# Fitting a helical minibinder to a DUF7344 domain

A binder meeting a helical surface has to cover exposed hydrocarbon without stranding the polar groups beside it. The site here, on a DUF7344 domain-containing protein from Halobacteria, poses just that problem: leucines, valines and phenylalanines lie among serines and charged residues.

Target sequence: MRYEDEKKFQRNNYYRDPPVALMETLDEIFSLFSEERRRYVLYYLDQVGGKVSIDELVEQIHDWETSSSHDSAPPDEFEKITISLGHNHLPQIEDATHIEFQRENEQIWISSLSVETDVLLSVSKAIEQPSNSTDINLGTDP

Starting sequence of the 90-residue minibinder: MSEEERRRRRRRRRKIERVFDEFDERVDDKVEAIAEDIRRENPDLDDEEIRAYARSLRANLDILLRLFKREYIRMVDRQEERRERRRRRQ

Folding the sequences together gives this model.
């Protein structure tokens, strides 16, 4: 009897979660975005759009973290930031499947982003609005 | 939770909601730009194939943005809660 087979197949479309590939993408993106410092790495590499030295990156992160702190806790020293990049943040970005991360001669860059990651990074950056100490005009809430 | 903390949380959430709402329109523009790039790079694809891809991409991005917004708000709230606890103990 073919009739029962048709009834069974109708239900699958109503209960489907996002495709497995999309859910795996979400898990990876949430992991990448879970740390403020790692988000700043991604923002800066995307913003520059080209090769960046580690020292350049550390300086920008320090500046953004200094500006984002609203209490008197001191920002981490450059050496602490550098260690965290090498041991935690850059390896996680390098392992991500939706980011083409490159490293050559002490320079790093992102050569491509998936559309999903690009959109979400743009949203995250728009919400956080990291600012340098000289960027007084960037706080433009209406 | 103090009243000041509650006000900061509400303001932060409103900002997040506004940014996500604004991106809903920008996602349409981005999907259209991608479709145009595909058409330019693949002149042998017919328009229906490109439109089907664009519809599928838009649907996936809509799901992604909705789920990401929920988790983003949770992440930011948890991070700010930890910062506020540290301030009180100092």
């Amino acid at each position: 009897m073919r009739y029962e087979d048709e009834k069974k197949f109708q239900r699958n479309n109503y209960y489907r979660d996002p495709p497995v590939a999309l859910m795996e993408t979400l898990d990876e993106i949430f992991s990448l975005f879970s740390e403020e410092r790692r988000r700043y790495v991604l923002y800066y590499l995307d913003q520059v759009g080209g090769k960046v030295s580690i020292d350049e990156l550390v300086e920008q992160i320090h500046d953004w973290e200094t500006s984002s702190s609203h209490d008197s806790a001191p920002p981490d020293e450059f050496e602490k930031i550098t260690i965290s990049l090498g041991h935690n943040h850059l390896p996680q970005i390098e392992d991500a499947t939706h980011i083409e991360f490159q490293r050559e001669n002490e320079q790093i860059w992102i050569s491509s982003l998936s559309v999903e990651t690009d959109v979400l990074l743009s949203v995250s950056k728009a919400i956080e609005q990291p600012s340098n100490s000289t960027d007084i005009n960037l706080g433009t809430d209406p | 939770m103090s009243e000041e903390e509650r006000r900061r949380r509400r303001r932060r959430r409103r900002k997040i909601e506004r940014v996500f709402d604004e991106f809903d329109e920008r996602v349409d523009d981005k999907v259209e730009a991608i479709a145009e790039d595909i058409r330019r790079e693949n002149p042998d694809l017919d328009d229906e194939e490109i439109r089907a891809y664009a519809r599928s991409l838009r649907a996936n991005l809509d799901i992604l943005l909705r789920l990401f917004k929920r988790e983003y708000i949770r992440m930011v709230d948890r991070q700010e809660e930890r910062r506020e606890r540290r301030r009180r103990r100092q």

All structures and binding outcomes here are computational predictions, not laboratory measurements.

The binder meets the target with two helices. Helix 1 runs along the target's Val115 to Ile127 stretch, while helix 2 also reaches target Leu22, Leu26 and Phe30. Each design makes substitutions in the template, the best binder so far, and is compared with it. Substituted residues always belong to the binder.

## 1. Ile16→Arg and Glu71→Asn

Ile16, in helix 1, rests on target Ile127, and Glu71, in helix 2, lies against target Phe30. This design underperforms the starting template by a wide margin in silico.

Both new residues keep those partners, and binder Gln79 gains a hydrogen bond to target Arg39, but the binder shifts. Arginine brings charge to a hydrophobic contact and asparagine offers the ring a shorter chain, so either could be responsible.

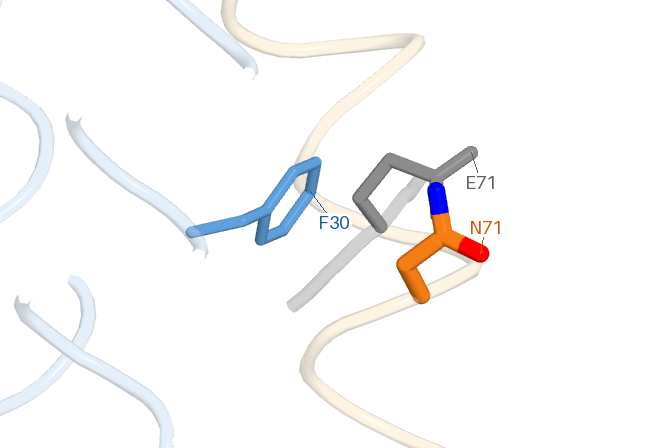
Glu71→Asn beside target Phe30, with the old side chain gray, the new one orange and target residues blue. Only one of the repeated predictions is pictured each time, with dashes for its possible hydrogen bonds; some don't hold up in repeat predictions, and the text doesn't count them.

## 2. Val19→Gln and Arg87→Ala

Val19, in helix 1, contacts target Ala126 and Ile127; Arg87, near the binder's end, only grazes target Asp71. In silico, the pair underperforms badly.

Gln19 retains only Ile127, and Ala87 has no lasting partner. The binder moves, and its Lys15 loses a hydrogen bond to the target's Ile127 backbone. A long polar side chain plausibly fits this spot less well than compact valine.

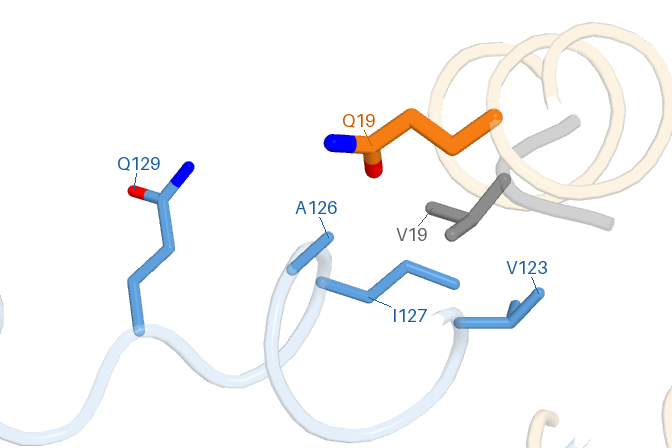
Val19→Gln with target Val123, Ala126, Ile127 and Gln129.

## 3. Lys30→Phe and Leu64→Asn

Lys30, in helix 1, forms a salt bridge with target Asp118. Leu64, in helix 2, nestles among target Leu22, Leu26, Glu116 and Leu120. The resulting design underperforms in silico.

Phe30 of the binder finds target Val119 but cannot form the salt bridge. Asn64 keeps only Leu26, and neighboring binder residues Ile63 and Leu65 lose contacts as the pose changes. Both the missing charge pair and an amide among leucines are likely costs.

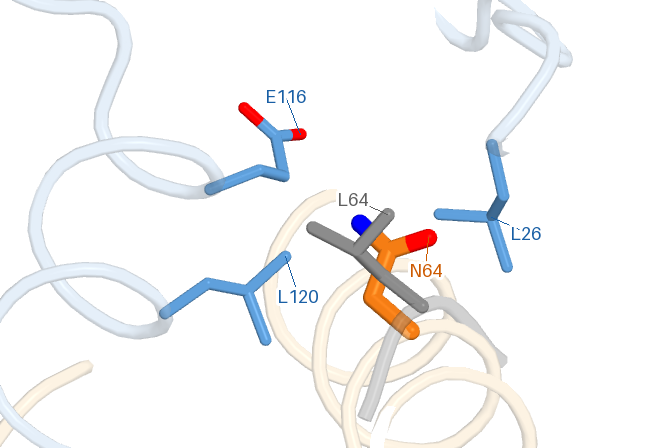
Leu64→Asn with target Leu26, Glu116 and Leu120, the old binder overlaid on the new pose.

## 4. Leu57→Phe and Met75→Ala

Both positions are in helix 2, where Leu57 brushes target Val115 and Met75 leans on target Ser34. Here the design falls far behind the template in silico.

No reliable binding arrangement emerges, so there are no new contacts to interpret. Added bulk at one end of the interface or lost packing at the other might be the cause.

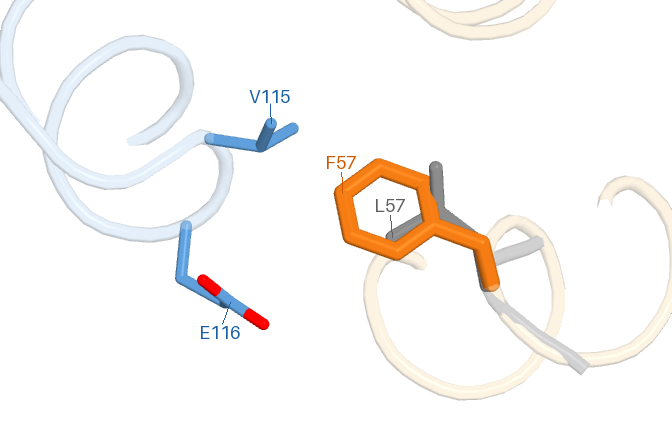
Leu57→Phe near target Val115 and Glu116, the variant overlaid on the earlier design's pose.

## 5. Ile16→Tyr and Leu65→Phe

Ile16 touches target Ile127, and Leu65, in helix 2, touches target Val119. With aromatic rings at both positions, the binder underperforms heavily in silico.

Tyr16 stays on Ile127, and Phe65 spreads over target Val119, Leu120 and Val123. However, binder Lys15 loses its backbone hydrogen bond and binder Leu64 leaves target Leu22. The rings may gain local contact at the expense of their neighbors' fit.

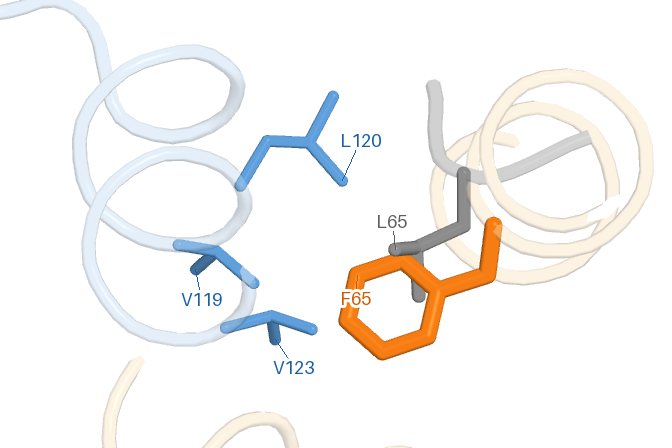
Leu65→Phe against target Val119, Leu120 and Val123.

## 6. Glu71→Ile and Gln79→Arg

Glu71 sits against target Phe30, while Gln79, farther along helix 2, just reaches target Arg39. The computed outcome is a large underperformance.

Ile71 still meets Phe30, but Arg79 puts a positive charge close to the positive Arg39. The binder shifts, losing its Lys15 hydrogen bond and the contact between its Tyr72 and target Ser124. Repulsion is a reasonable suspect, though isoleucine may contribute.

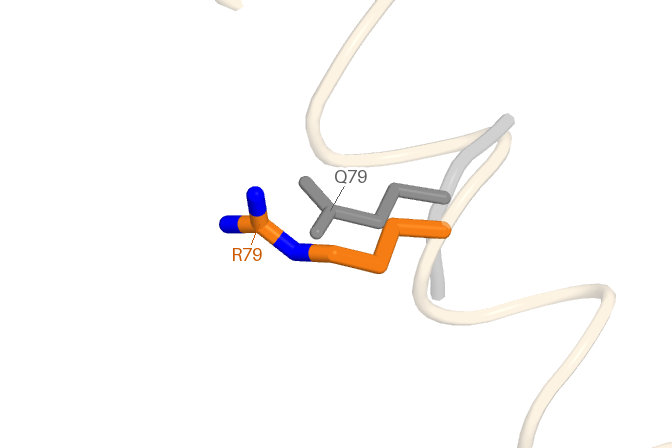
Gln79→Arg, the old binder overlaid on the new pose, with no target residue close enough to be drawn.

## 7. Leu61→Tyr and Tyr72→Arg

In helix 2, Leu61 covers target Val115 and Glu116, and Tyr72 covers target Ser124 and Ile127. This combination substantially underperforms in silico.

The prediction settles on no trustworthy pose. Tyrosine may be too large at 61, and arginine at 72 replaces a packing ring with a charge near target Arg39, but both explanations are conjecture.

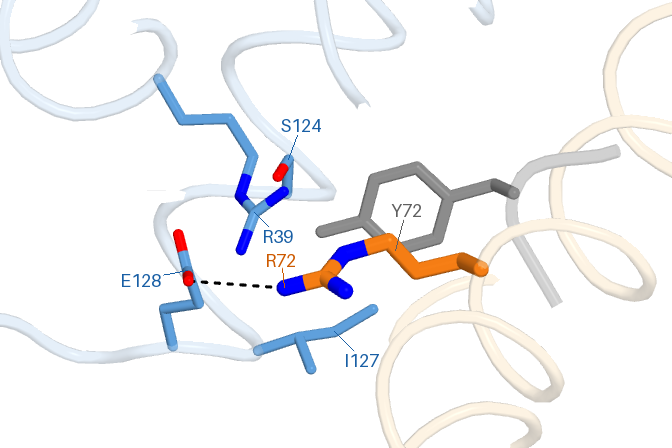
Tyr72→Arg with target Arg39, Ser124, Ile127 and Glu128.

## 8. Val19→Phe and Glu71→Asp

Val19 lies on target Ala126 and Ile127, and Glu71 on target Phe30. In silico, the template outperforms this design by a long way.

The replacements keep the same partners, yet the binder moves and its Lys15, Ile16 and Asn60 all lose interactions. Phenylalanine may wedge helix 1 away. Asparagine, isoleucine and aspartate at 71 have all accompanied large losses, hinting that glutamate's reach matters, though none was tested alone.

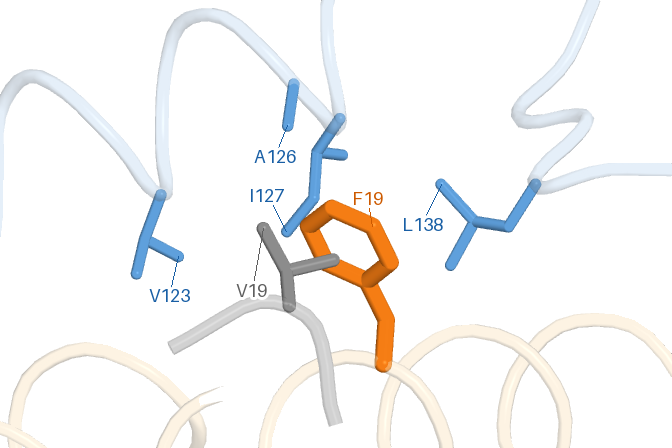
Val19→Phe with target Val123, Ala126, Ile127 and Leu138.

## 9. Glu36→Ala and Met75→Ile

The binder's Glu36, in helix 1, has no consistent target partner, while Met75 rests on target Ser34. This design outperforms the template in silico and takes its place, carrying both substitutions forward.

Ile75 contacts target Phe33 as well as Ser34. In the adjusted pose, binder Phe68 reaches target Val123 and binder Gln79 hydrogen-bonds to target Arg39, although helix 1 slips off target Ala126. Branched isoleucine may seat helix 2 better than flexible methionine. Ala36 remains off the interface but could help indirectly, since alanine favors helices.

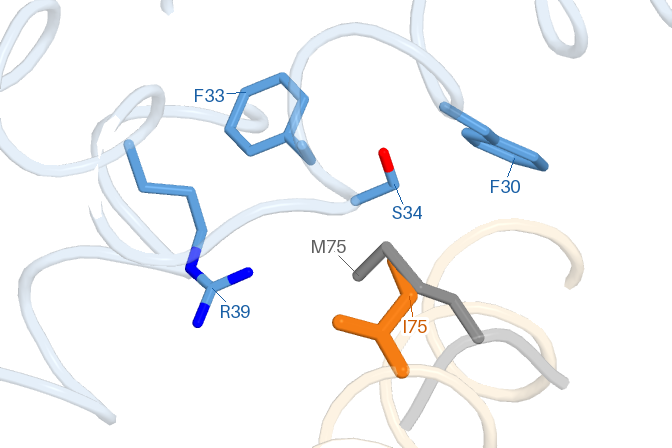
Met75→Ile with target Phe30, Phe33, Ser34 and Arg39.

## 10. Tyr53→Ala and Leu64→Phe

Tyr53, in helix 2, has no stable hold on the target; Leu64 now touches target Glu116 and Leu120. Against the new template, the design underperforms sharply in silico.

Phe64 adds target Leu22, Thr25, Leu26 and Ile29, and the Ala53 backbone hydrogen-bonds to target Tyr15. But the binder shifts, and its Phe68 leaves target Val123. The extra contacts may reflect crowding. Taken with the asparagine variant, this suggests that position 64 suits a medium-sized hydrophobe.

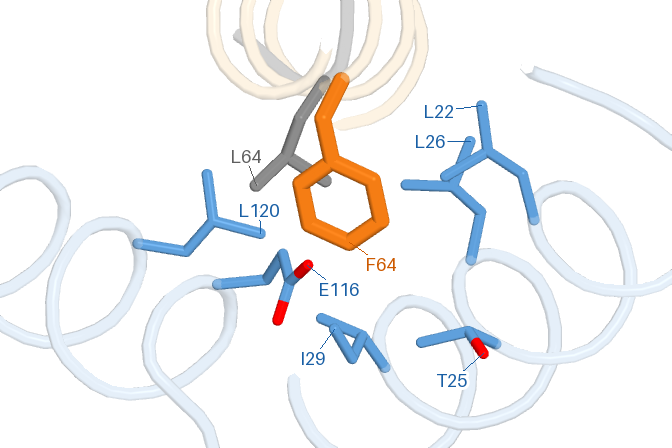
Leu64→Phe among target Leu22, Thr25, Leu26, Ile29, Glu116 and Leu120.

## 11. Phe68→Met and Arg82→Pro

Phe68, in the middle of the helix 2 interface, spans target Phe30, Phe33, Leu120 and Val123. Arg82 forms a salt bridge with target Glu35. Together, the substitutions underperform in silico.

Met68 loses Phe33, and Pro82 has no steady partner. The pose shifts, with binder Tyr53 and Asn60 gaining contacts while Glu71, Ile75 and Gln79 lose them. Methionine probably fills the aromatic patch less well, and proline may distort the helix besides removing the salt bridge.

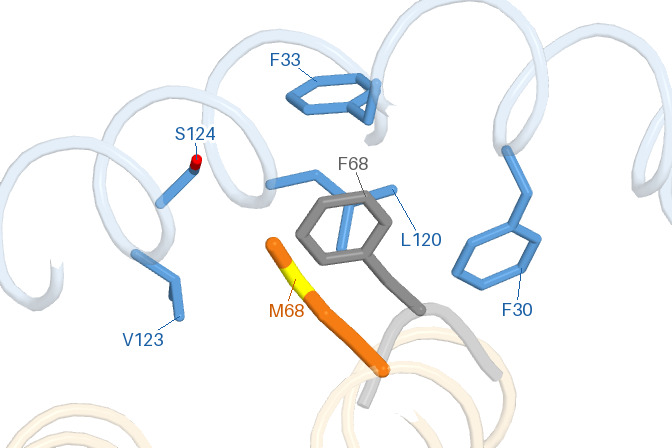
Phe68→Met with target Phe30, Phe33, Leu120, Val123 and Ser124.

## 12. Ile34→Asn and Tyr72→Phe

Ile34, in helix 1, contacts target Val115. Tyr72 lies on target Ser124 and Ile127 and hydrogen-bonds to that serine. In silico, this pair outperforms the template, and both substitutions are carried forward.

Asn34 keeps Val115. Phe72 gives up the hydrogen bond but adds packing against target Arg39 and Glu128. Binder Val19 regains target Ala126, and binder Lys30 gains a hydrogen bond to target Ser122. Without its hydroxyl the ring may settle more snugly, although Asn34 could share the credit.

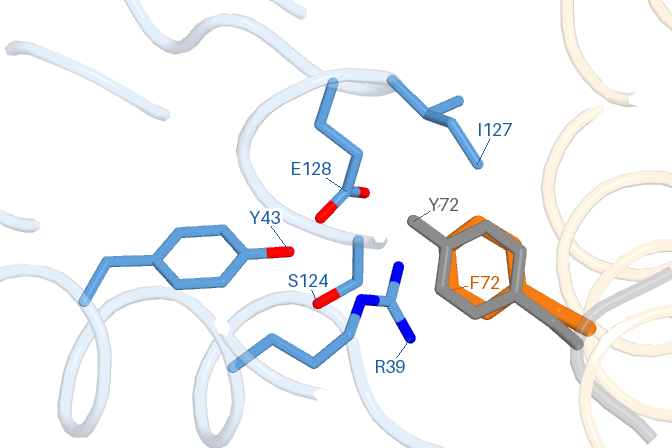
Tyr72→Phe with target Arg39, Tyr43, Ser124, Ile127 and Glu128.

## 13. Phe20→Tyr and Phe23→Val

These helix 1 rings share target Val123, with Phe20 also touching target Ile127 and Phe23 touching target Ser122. The design underperforms the updated template in silico.

Each replacement keeps only Val123. The binder shifts, and although its Lys15 finds target Gln129, its Lys30 loses the bond to Ser122. Valine likely lacks the reach of the ring, and tyrosine's hydroxyl may sit poorly on this nonpolar surface.

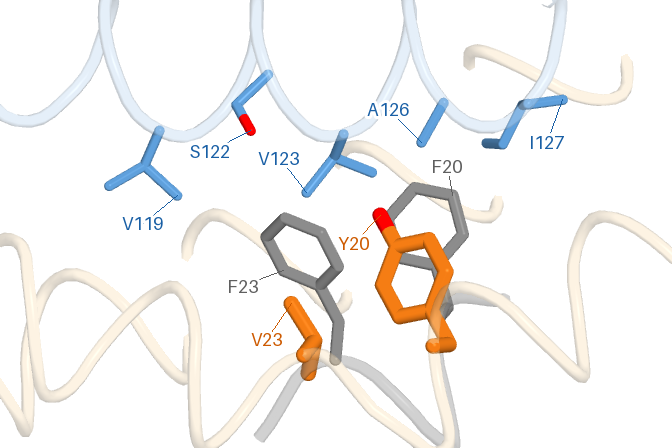
Phe23→Val and Phe20→Tyr with target Val119, Ser122, Val123, Ala126 and Ile127.

## 14. Val19→Leu and Phe72→Met

Val19 meets target Ala126 and Ile127, while Phe72 touches target Arg39, Ser124, Ile127 and Glu128. The outcome in silico is an underperformance.

Leu19 keeps its partners, but Met72 holds only Ile127, suggesting that a flat ring fills this space better. The pose moves and binder Lys15 loses its backbone hydrogen bond. That bond has vanished with glutamine, phenylalanine and leucine at 19, so anything larger than valine may be hard to accommodate.

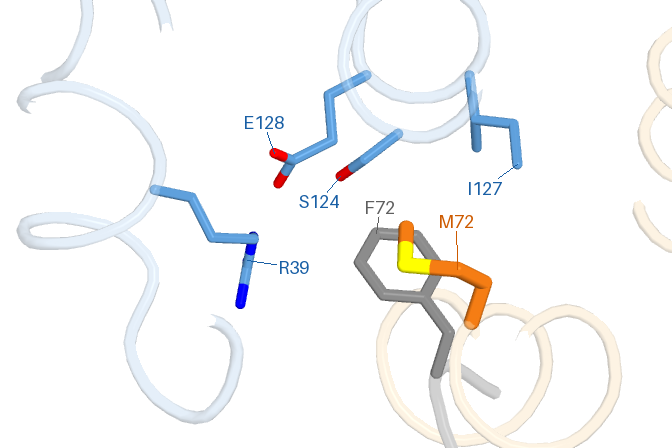
Phe72→Met with target Arg39, Ser124, Ile127 and Glu128.

## 15. Leu57→Phe and Ile75→Asn

In this template, Leu57 bridges target Tyr15 and Val115, and Ile75 sits on target Ser34. The substituted binder underperforms in silico.

Phe57 trades Tyr15 for target Glu116, and Asn75 scarcely reaches Ser34. Binder Asn60 also leaves Tyr15, and binder Lys30 and Gln79 lose hydrogen bonds. As in design 4, phenylalanine at 57 comes with reduced hydrophobic bulk at 75, so the two possible costs cannot be separated.

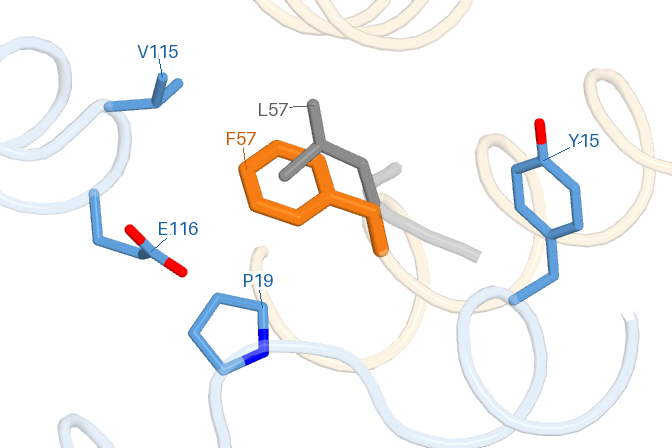
Leu57→Phe with target Tyr15, Pro19, Val115 and Glu116.

## 16. Asn42→Leu and Ser56→Ala

Asn42 sits in a loop without a regular target contact. Ser56, in helix 2, touches target Tyr15 and hydrogen-bonds to the backbone of target Tyr15 and Arg16. This design roughly matches the template in silico, and the template stays.

Leu42 skims target Tyr3, and Ala56 loses the serine's interactions. These peripheral hydrogen bonds may be worth little because water can replace them, or a new contact between binder Ile63 and target Leu22 may compensate.

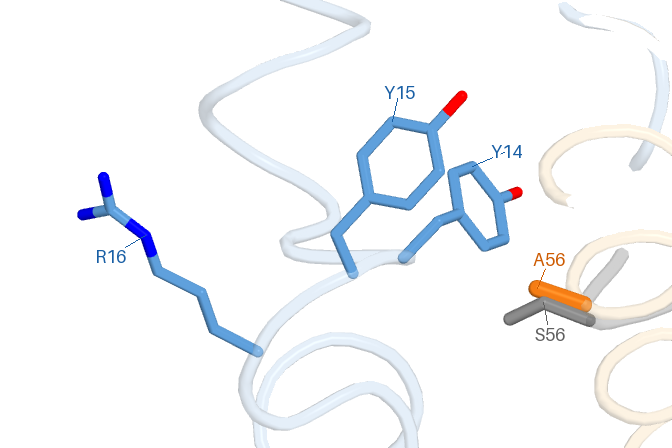
Ser56→Ala beside target Tyr14, Tyr15 and Arg16.

## 17. Phe20→Gly and Gln79→Asn

Phe20 covers target Val123 and Ile127, and Gln79 hydrogen-bonds to target Glu36 and Arg39. In silico, the design underperforms.

Asn79 keeps Arg39 and exchanges Glu36 for the target's Ser34 backbone. Gly20 makes no lasting contact, and binder Lys15 and Val19 both lose Ile127. Removing the ring probably loosens helix 1, particularly as glycine destabilizes helices, though the shorter amide may also matter.

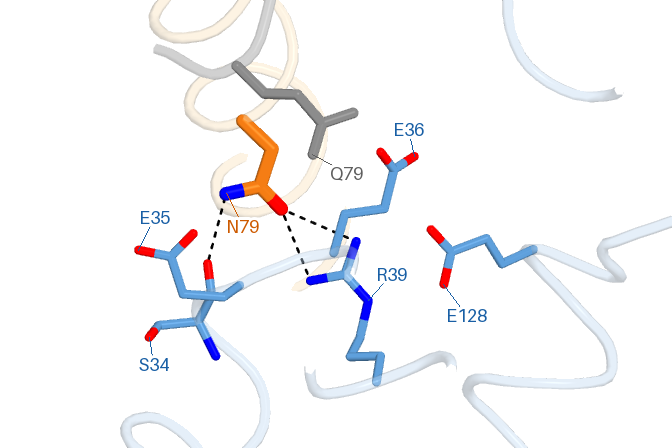
Gln79→Asn with target Ser34, Glu35, Glu36, Arg39 and Glu128.

## What this target wants from a binder

The best binder is design 12, which carries Ile34→Asn, Glu36→Ala, Met75→Ile and Tyr72→Phe. It far outperforms the starting design in silico, with a confidently predicted interface.

Final sequence: MSEEERRRRRRRRRKIERVFDEFDERVDDKVEANAADIRRENPDLDDEEIRAYARSLRANLDILLRLFKREFIRIVDRQEERRERRRRRQ

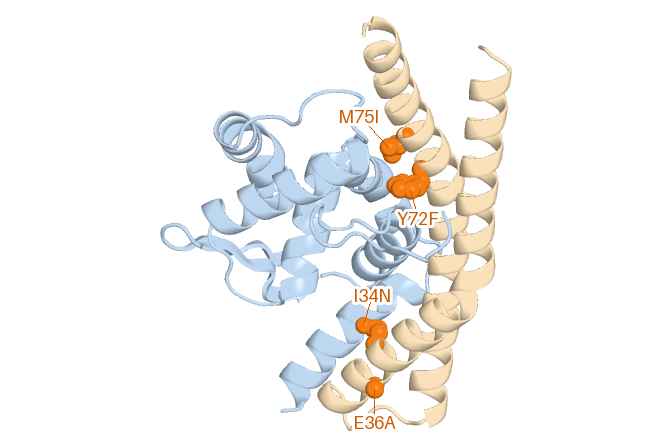
The final complex, with the target pale blue, the binder pale orange and side chains that differ from the start as orange spheres.

Because substitutions came in pairs, preferences at single positions are inferences. The predictions favor a closely fitted hydrophobic center. On helix 2, that means Phe68 against target Phe30, Phe33, Leu120 and Val123, with Phe72 beside target Ser124 and Ile127, Ile75 on target Ser34, and leucines at 57, 61, 64 and 65. On helix 1, it means Ile16, a compact Val19 and phenylalanines at 20 and 23 covering the target from Ser122 to Ile127.

Around that center, the favored binder has Lys15 bonding to the target's Ile127 backbone, Lys30 pairing with target Asp118, Glu71 lying along target Phe30, and a neutral Gln79 beside target Arg39. Position 34 accepts a polar side chain, and the Ser56 hydrogen bonds appear dispensable.

The predictions disfavor swapping the interface's aliphatic residues for rings, shrinking its phenylalanines, placing polar groups at 19, 64 or 75, introducing glycine or proline into the helices, and bringing positive charge near target Arg39. Side chains that fit without displacing their neighbors are favored over those that simply touch more of the target.